# Editing a minibinder against a Magnetobacterium DUF1834 protein

The target was a DUF1834-containing protein from Magnetobacterium.

Target sequence: MEDILSIERAIIAKLKTIAALKNVGSYSGQFDTVLTLTLPAVLVMYDSATIDNVAGRGVHGIVTVRFTVLVVGKTSYGRETISTDVRSSLDAVRNALNGLQINGKNKILTWEGEKLEMISKAGEFWYAQSYKFIDSLSEGLKQ

Starting binder: DSESAEFKFRLKMALLRLAFLRREVEDSEEIKELLKELEENIRTEEDLEKLEEFAFKLAESDSDPEELKKAIREFVEKIKS

Computed backbone of the complex, before any changes:
């Protein structure tokens, strides 16, 4: 099974190729970083890992690892409608990450959707994009 | 339970919402302390649901920055009691 931190680093490295993003980083609960973000920004969070034990013996399984990618942008006029700039950032992140090969060829990140989480009083749109990555647990086992 | 991945994720999201509402306020050290206290004291599903509701209601309020800070402080005291 791929190391969670190596997956996160690959996601962040890919996102840093998007020139329009002012901040790209991980979020592990460091609140002071959030308080000083320059927008548009993207924060990567490990969400969960779930296992489906396909062998029935508990030594093999399919692991679905999920990341939440928070995309934060600001509209010029703070209205209820999403701005072109925020939509452009959402599309750029999805286009970069959907289908991204992690550590070579057979480990692919897949977009699962997006949800508006919050609009701040300052007109900052906060979206969560969900991504999954399917791996195998048996790689960590031996006879 | 407070150790589940879902509980931890929801807690992080709620605290992030509060931090983001306050990002234009100069007194970031007090906000960091208050959020750390919440992170340390939210241990039950009931308290987490209260925090989530508090964060959504605060986002809809028209309070100025000082009233927002006061509201967060009062909420922290309520959770600790």
């Amino acid at each position: 099974m791929e190391d969670i931190l190596s997956i996160e680093r690959a996601i962040i490295a890919k996102l840093k190729t998007i020139a329009a993003l002012k901040n790209v980083g991980s979020y592990s609960g460091q609140f002071d970083t959030v308080l000083t973000l320059t927008l548009p920004a993207v924060l990567v969070m490990y969400d969960s890992a779930t296992i489906d034990n396909v062998a029935g013996r508990g030594v093999h399984g399919i692991v679905t690892v999920r990341f939440t990618v928070l995309v934060v942008g600001k509209t010029s006029y703070g209205r209820e409608t999403i701005s072109t700039d925020v939509r452009s950032s959402l599309d750029a992140v999805r286009n970069a990450l959907n289908g991204l090969q992690i550590n070579g060829k057979n480990k692919i990140l897949t977009w699962e959707g997006e949800k508006l989480e919050m609009i701040s009083k300052a007109g900052e749109f906060w979206y969560a994009q969900s991504y999954k990555f399917i791996d195998s647990l048996s790689e960590g086992l031996k006879q | 339970d407070s150790e589940s991945a879902e509980f931890k994720f929801r807690l992080k999201m709620a605290l992030l919402r509060l931090a983001f509402l306050r990002r234009e306020v100069e007194d970031s050290e007090e906000i960091k302390e208050l959020l750390k206290e919440l992170e340390e004291n939210i241990r039950t599903e009931e308290d987490l649901e209260k925090l989530e509701e508090f964060a959504f209601k605060l986002a809809e309020s028209d309070s100025d920055p000082e009233e927002l800070k006061k509201a967060i402080r009062e909420f922290v005291e309520k959770i600790k009691s």

All structures and binding outcomes here were predictions, with no experimental measurements behind them.

## Step 1: F9I, L16V, A59Y

So here was the deal with F9I, L16V and A59Y: predicted binding got worse. Binder Phe9 had rested against target Met45, Asp47 and Thr68, and binder Leu16 against target Tyr27, Val34 and Trp126. The variant could not be placed reliably, so disruption of those contacts was only a possible cause. The starting design remained the incumbent.

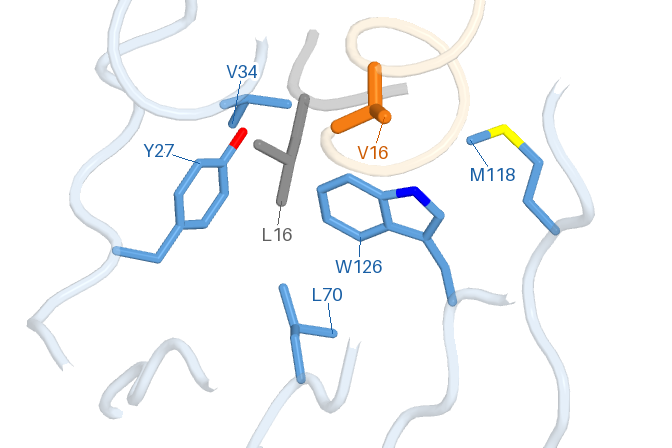
L16V near target Tyr27, Val34 and Trp126, with the old side chain gray, the new one orange and target residues blue. These views use one predicted model apiece and draw its polar contacts as dashes; only those that persist from model to model count as bonds in the text.

## Step 2: E24M, E39R, L58F

The comparison of E24M, E39R and L58F with the incumbent came back about even in predicted binding. Replacing binder Glu24 removed a negative charge near target Glu124, which might have been expected to help. With the variant's placement uncertain, the contacts could not explain the tie, and nothing was kept.

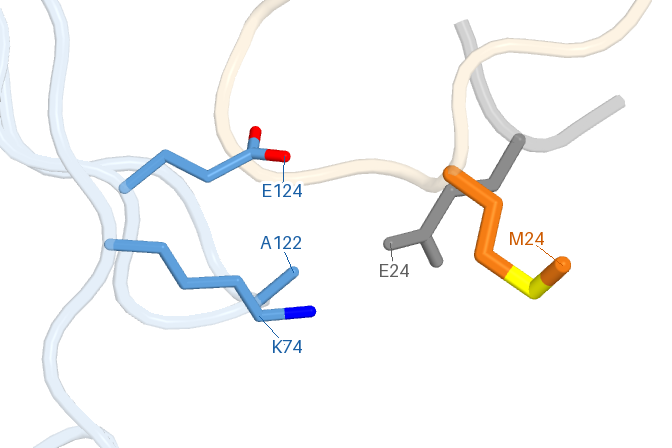
E24M, laid onto the earlier design's pose, near target Lys74, Ala122 and Glu124.

## Step 3: R22M, E39Q, E60D

Against the incumbent, the R22M, E39Q and E60D variant won on predicted affinity. Binder Gln39 settled against target Phe31, which the glutamate had only grazed, and binder Ala19 also gained contact with that ring. Binder Met22 brushed target Leu35, while binder Asp60 made no lasting contact. Shedding charge beside a hydrophobic patch plausibly helped, though no edit was isolated. All three were carried forward.

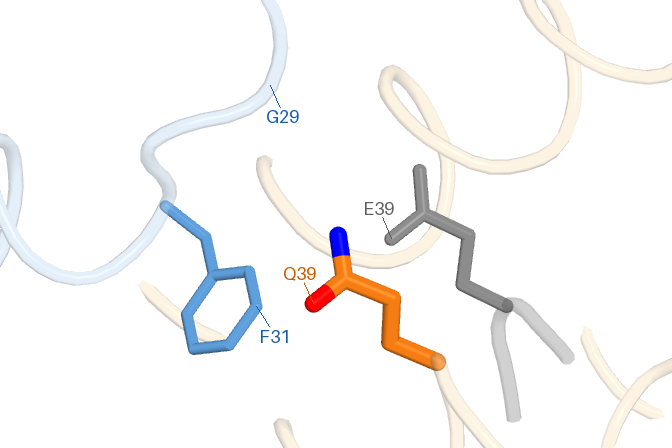
E39Q beside target Gly29 and Phe31.

## Step 4: F9Y, F20L

With F9Y and F20L, the design was predicted to bind far more strongly than the incumbent. Binder Tyr9 kept the contact with target Met45, reached Thr68 and hydrogen-bonded to Glu117, something a phenylalanine side chain could not do. Binder Leu20 covered less surface than the old ring but still met target Val34, Met118 and Trp126.

The pose shifted, so the new hydroxyl, the trimmer side chain or both may have seated the binder's first helix better. Both edits were kept.

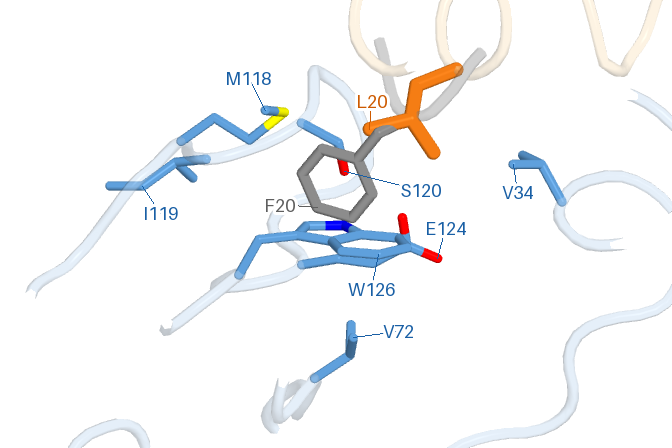
F20L among target Val34, Val72, Met118 and Trp126.

## Step 5: L15S, L16Y, A19V, L21Y

Here L15S, L16Y, A19V and L21Y lowered predicted binding sharply. Binder Leu16 had lain against target Met118 and Trp126, binder Ala19 against target Phe31 and Val34, and binder Leu21 against target Lys121. Enlarging them together may have crowded the interface, but no dependable pose emerged to confirm that. The incumbent stayed.

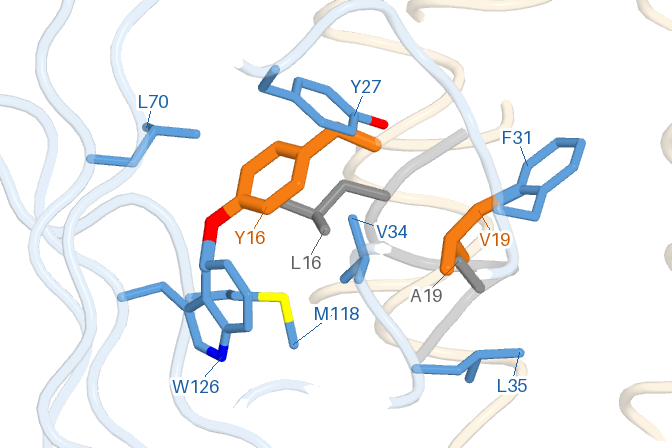
L16Y and A19V near target Tyr27, Phe31, Val34 and Trp126.

## Step 6: R17H, A19W, K32V

The story with R17H, A19W and K32V was weaker predicted binding. Binder His17 lacked the arginine's hydrogen bond to the backbone of target Glu117, and binder Val32 gave up a salt bridge to target Asp32. Binder Trp19 spread over target Phe31, Asp32 and Leu35, but binder Leu20 and Arg23 lost touch with target Val34, perhaps displaced by the bulky indole. The edits were dropped.

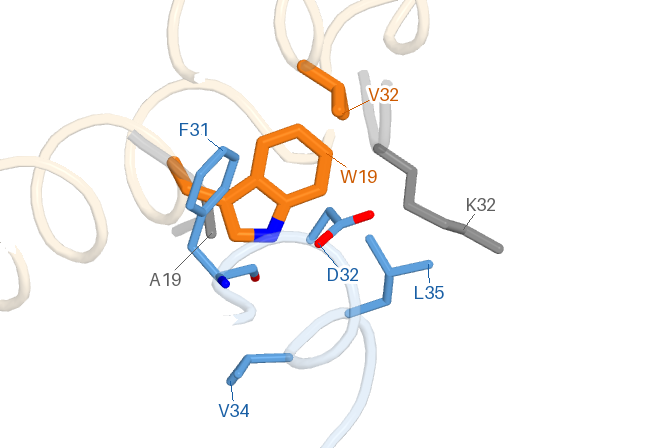
A19W and K32V beside target Phe31, Asp32, Val34 and Leu35.

## Step 7: Y9E, L16F, L21M

Checked against the incumbent, Y9E, L16F and L21M came back worse in predicted binding. Binder Glu9 lost the hydrogen bond to target Glu117 and put a negative charge near target Asp47, a likely penalty. Binder Phe16 reached target Tyr27, Val34, Leu43 and Leu70 in a shifted pose, and binder Met21 met target Met118. That wider reach did not rescue the variant, so the incumbent held.

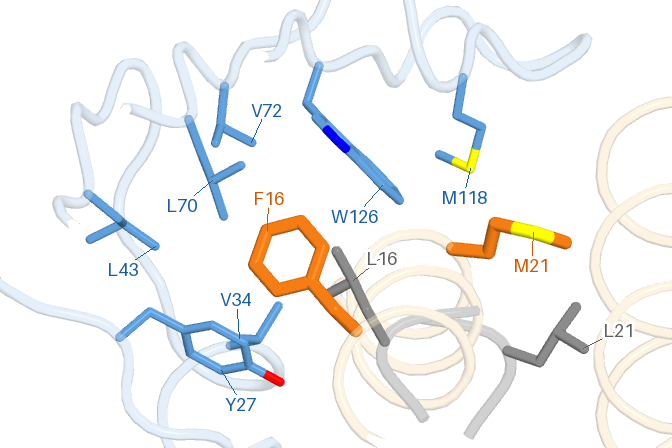
L16F and L21M near target Tyr27, Leu70, Met118 and Trp126.

## Step 8: L16G, R17M, F56Q

The L16G, R17M and F56Q variant beat the incumbent on predicted affinity. Binder Gly16 only skimmed the target, while binder Met17 lay across target Glu117, Met118 and Trp126, and binder Gln56 grazed target Glu117. The pose moved, giving binder Lys12 a backbone hydrogen bond to target Tyr27 and bringing binder Met13 onto target Trp126, although binder Tyr9 let go of target Glu117.

Glycine usually costs helix stability, but here it may have allowed a closer approach while flexible methionine covered the neighboring hydrophobic surface. All three edits were kept.

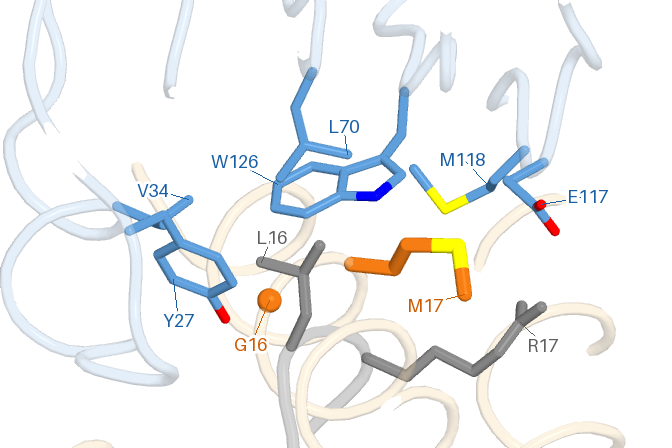
L16G and R17M near target Tyr27, Glu117, Met118 and Trp126.

## Step 9: L21V, I31V, K36R

With L21V, I31V and K36R, modelled binding was weaker than the incumbent's. Binder Leu21 had rested on target Met118, which the shorter valine scarcely reached. Binder Val31 preserved the contact with target Leu35, and binder Arg36 stayed peripheral. The loss at binder position 21 was the most visible explanation, though unproven, and the set was discarded.

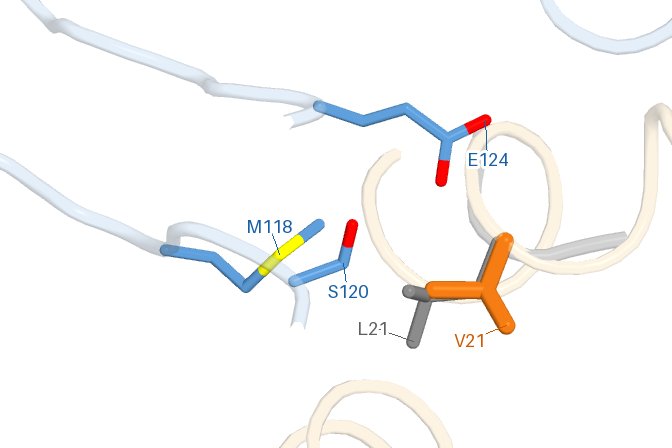
L21V near target Met118, Ser120 and Glu124.

## Step 10: K36R, E49K

Here K36R and E49K kept predicted binding about steady. Binder position 36 only brushed target Phe31 as either lysine or arginine, and the charge reversal at binder position 49 involved no persistent target contact. The tie fitted those marginal roles, and neither edit was kept.

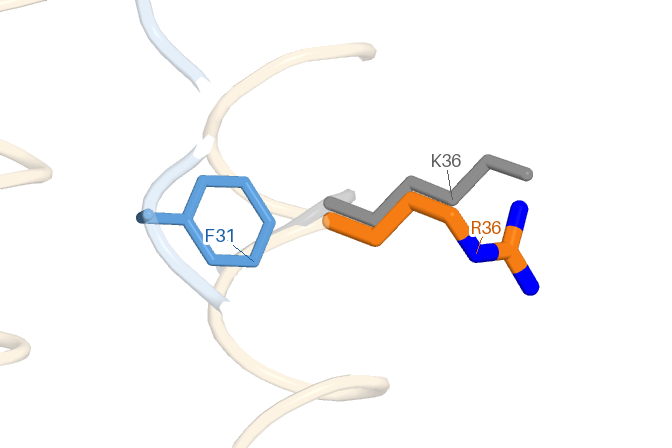
K36R beside target Phe31.

## Step 11: I31V, A55V, P65D, L68K

The upshot of I31V, A55V, P65D and L68K was better predicted binding. Binder Val31 still leaned on target Leu35, binder Val55 just reached target Met118, and Asp65 and Lys68 in the binder's fourth helix made no stable target contact. These contacts did not explain the gain. All four edits entered the incumbent.

With I31V now in a winner and K36R in a tie, L21V became the likelier culprit in step 9.

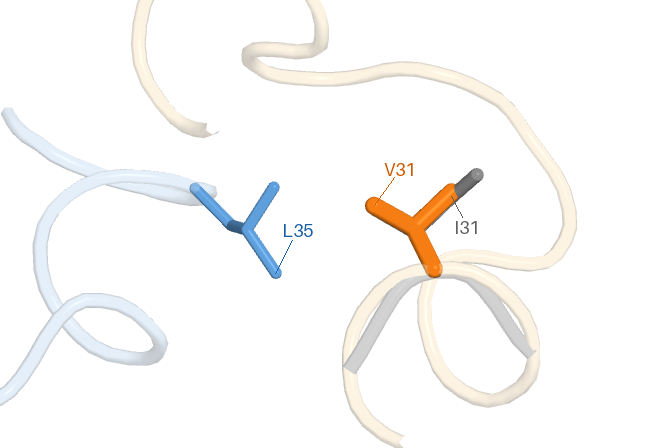
I31V beside target Leu35.

## Step 12: G16V, M17F, K36V, D62Q

The comparison for G16V, M17F, K36V and D62Q showed far worse predicted binding than the incumbent's. Binder Val16 pressed against target Tyr27, Val34 and Trp126, but the backbone hydrogen bonds from binder positions 12 and 16 to target Tyr27 disappeared. Binder Phe17 retained only target Met118, and binder Gln62 lost the salt bridge to target Lys121. The added side chain may have propped the helix away, compounding the other losses. Nothing was kept.

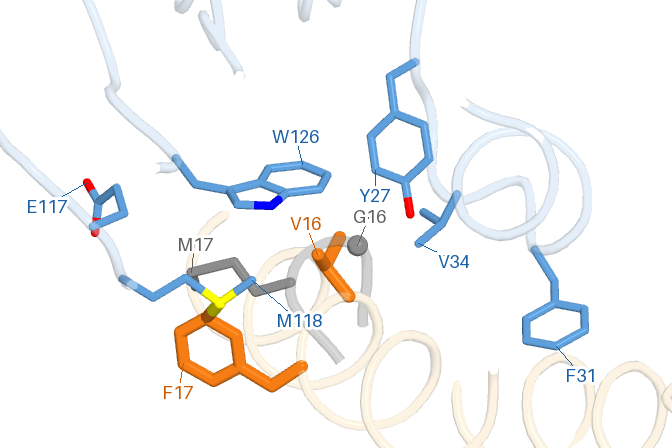
G16V and M17F near target Tyr27, Val34, Met118 and Trp126.

## Step 13: L15M, K32H, L35F, Q56D

Against the incumbent, L15M, K32H, L35F and Q56D roughly tied on predicted affinity. Binder His32 hydrogen-bonded to target Asp32, and binder Phe35 touched target Phe31 and Leu35. Meanwhile, binder Met15 eased off target Phe31, and binder Asp56 lost the glutamine's hydrogen bond to the backbone of target Glu117. Gains and losses may have cancelled, and the incumbent stood.

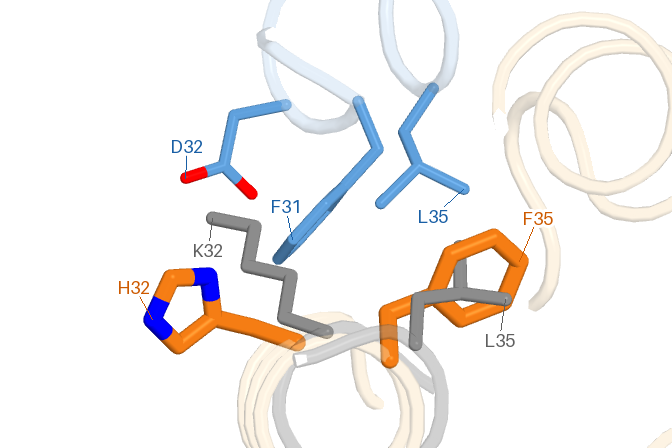
K32H and L35F beside target Phe31, Asp32 and Leu35.

## Step 14: G16I, A19W, K32L, Q56Y

The G16I, A19W, K32L and Q56Y variant was predicted to bind far less strongly than the incumbent. Binder Ile16 met target Tyr27 and Met45, but the backbone hydrogen bonds to Tyr27 vanished again, and binder Lys12 left target Ser28 and Gly29. Binder Trp19 lacked the alanine's contact with target Val34, and binder Tyr56 traded a hydrogen bond for contact with target Met118. Extra bulk seemed to spoil the close fit, and the edits were rejected.

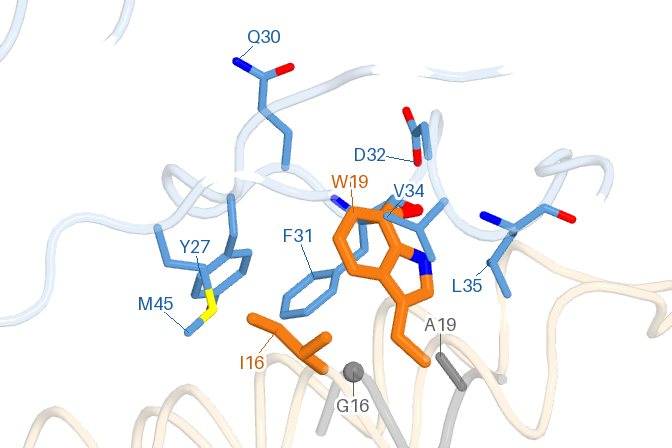
A19W and G16I near target Tyr27, Phe31, Leu35 and Met45.

## Step 15: G16Y, M17K, A19L

Here G16Y, M17K and A19L lowered predicted binding by a wide margin. Binder Tyr16 reached target Tyr27, Val34, Leu70 and Trp126, binder Lys17 formed a salt bridge with target Glu117, and binder Leu19 kept the alanine's partners. Yet the backbone hydrogen bonds to target Tyr27 broke, as did the hydrogen bond from binder Tyr9 to target Thr68. The seating of the helix apparently mattered more than the added contacts. The incumbent remained.

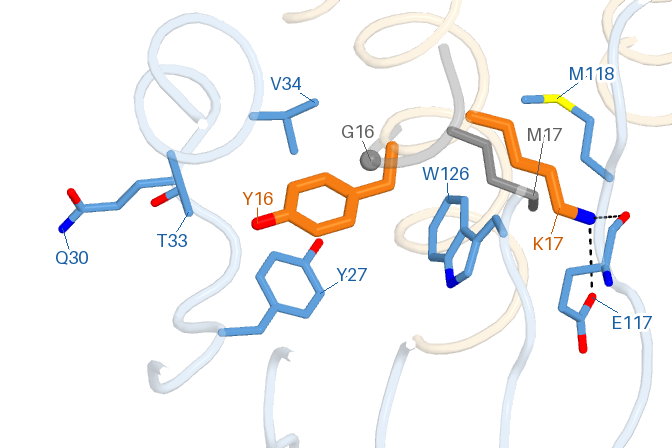
G16Y and M17K near target Tyr27, Val34, Glu117 and Trp126.

## Step 16: K12L, M22K

The deal with K12L and M22K was worse predicted binding. Binder Leu12 kept the backbone hydrogen bond to target Tyr27 but lost target Ser28 and Met45, which lysine's longer chain had reached. Binder Lys22 restored a charge at the edge of hydrophobic target Leu35, and binder Asp62 lost its packing against target Lys121. Either edit could have been responsible, and neither was kept.

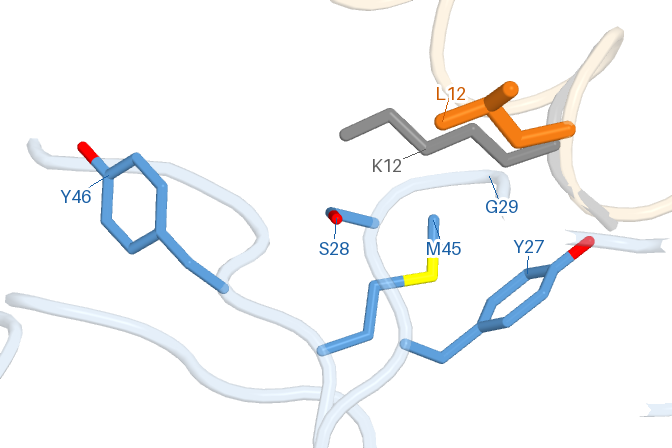
K12L near target Tyr27, Ser28, Gly29 and Met45.

## The final design and what the predictions favored

The best design came from step 11 and was predicted to bind far better than the start. It carried F9Y, L16G, R17M, F20L, R22M, I31V, E39Q, A55V, F56Q, E60D, P65D and L68K.

Final sequence: DSESAEFKYRLKMALGMLALLMREVEDSEEVKELLKELQENIRTEEDLEKLEEFVQKLADSDSDDEEKKKAIREFVEKIKS

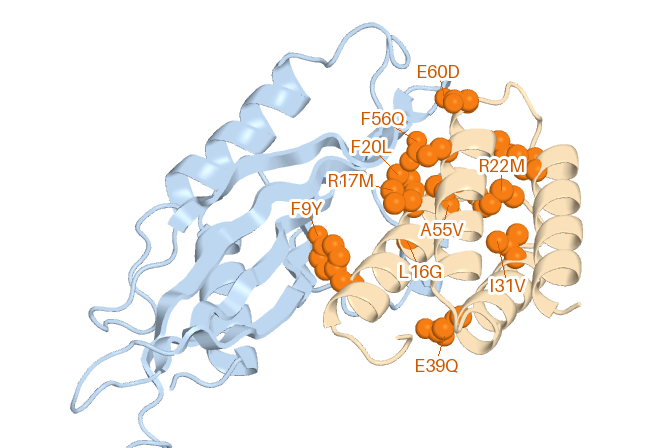
The whole final complex, with the target pale blue, the binder pale orange and side chains that differ from the start as orange spheres.

The predictions favored a closely seated first helix, with binder Lys12 and Gly16 making backbone hydrogen bonds to target Tyr27. Flexible hydrophobic side chains at binder Met13, Met17, Leu20 and Leu21 covered the target sheet around Met45, Met118 and Trp126. Binder Tyr9 supplied both a ring for packing and a hydrogen bond to target Thr68.

The target's Phe31 and Leu35 patch suited a small binder Ala19, surrounded by uncharged binder Leu15, Val31, Leu35 and Gln39. At the rim, binder Arg23 and Gln56 hydrogen-bonded to the target backbone, while binder Asp60 and Asp62 paired with target Arg79 and Lys121, respectively.

The predictions disfavored variants that replaced binder Gly16, enlarged Ala19, shortened Lys12 or Leu21, or put an acid at position 9 near target Asp47. Because the edits came in groups, these preferences remained inferences, but preserving the close backbone fit repeatedly fared better than adding bulk.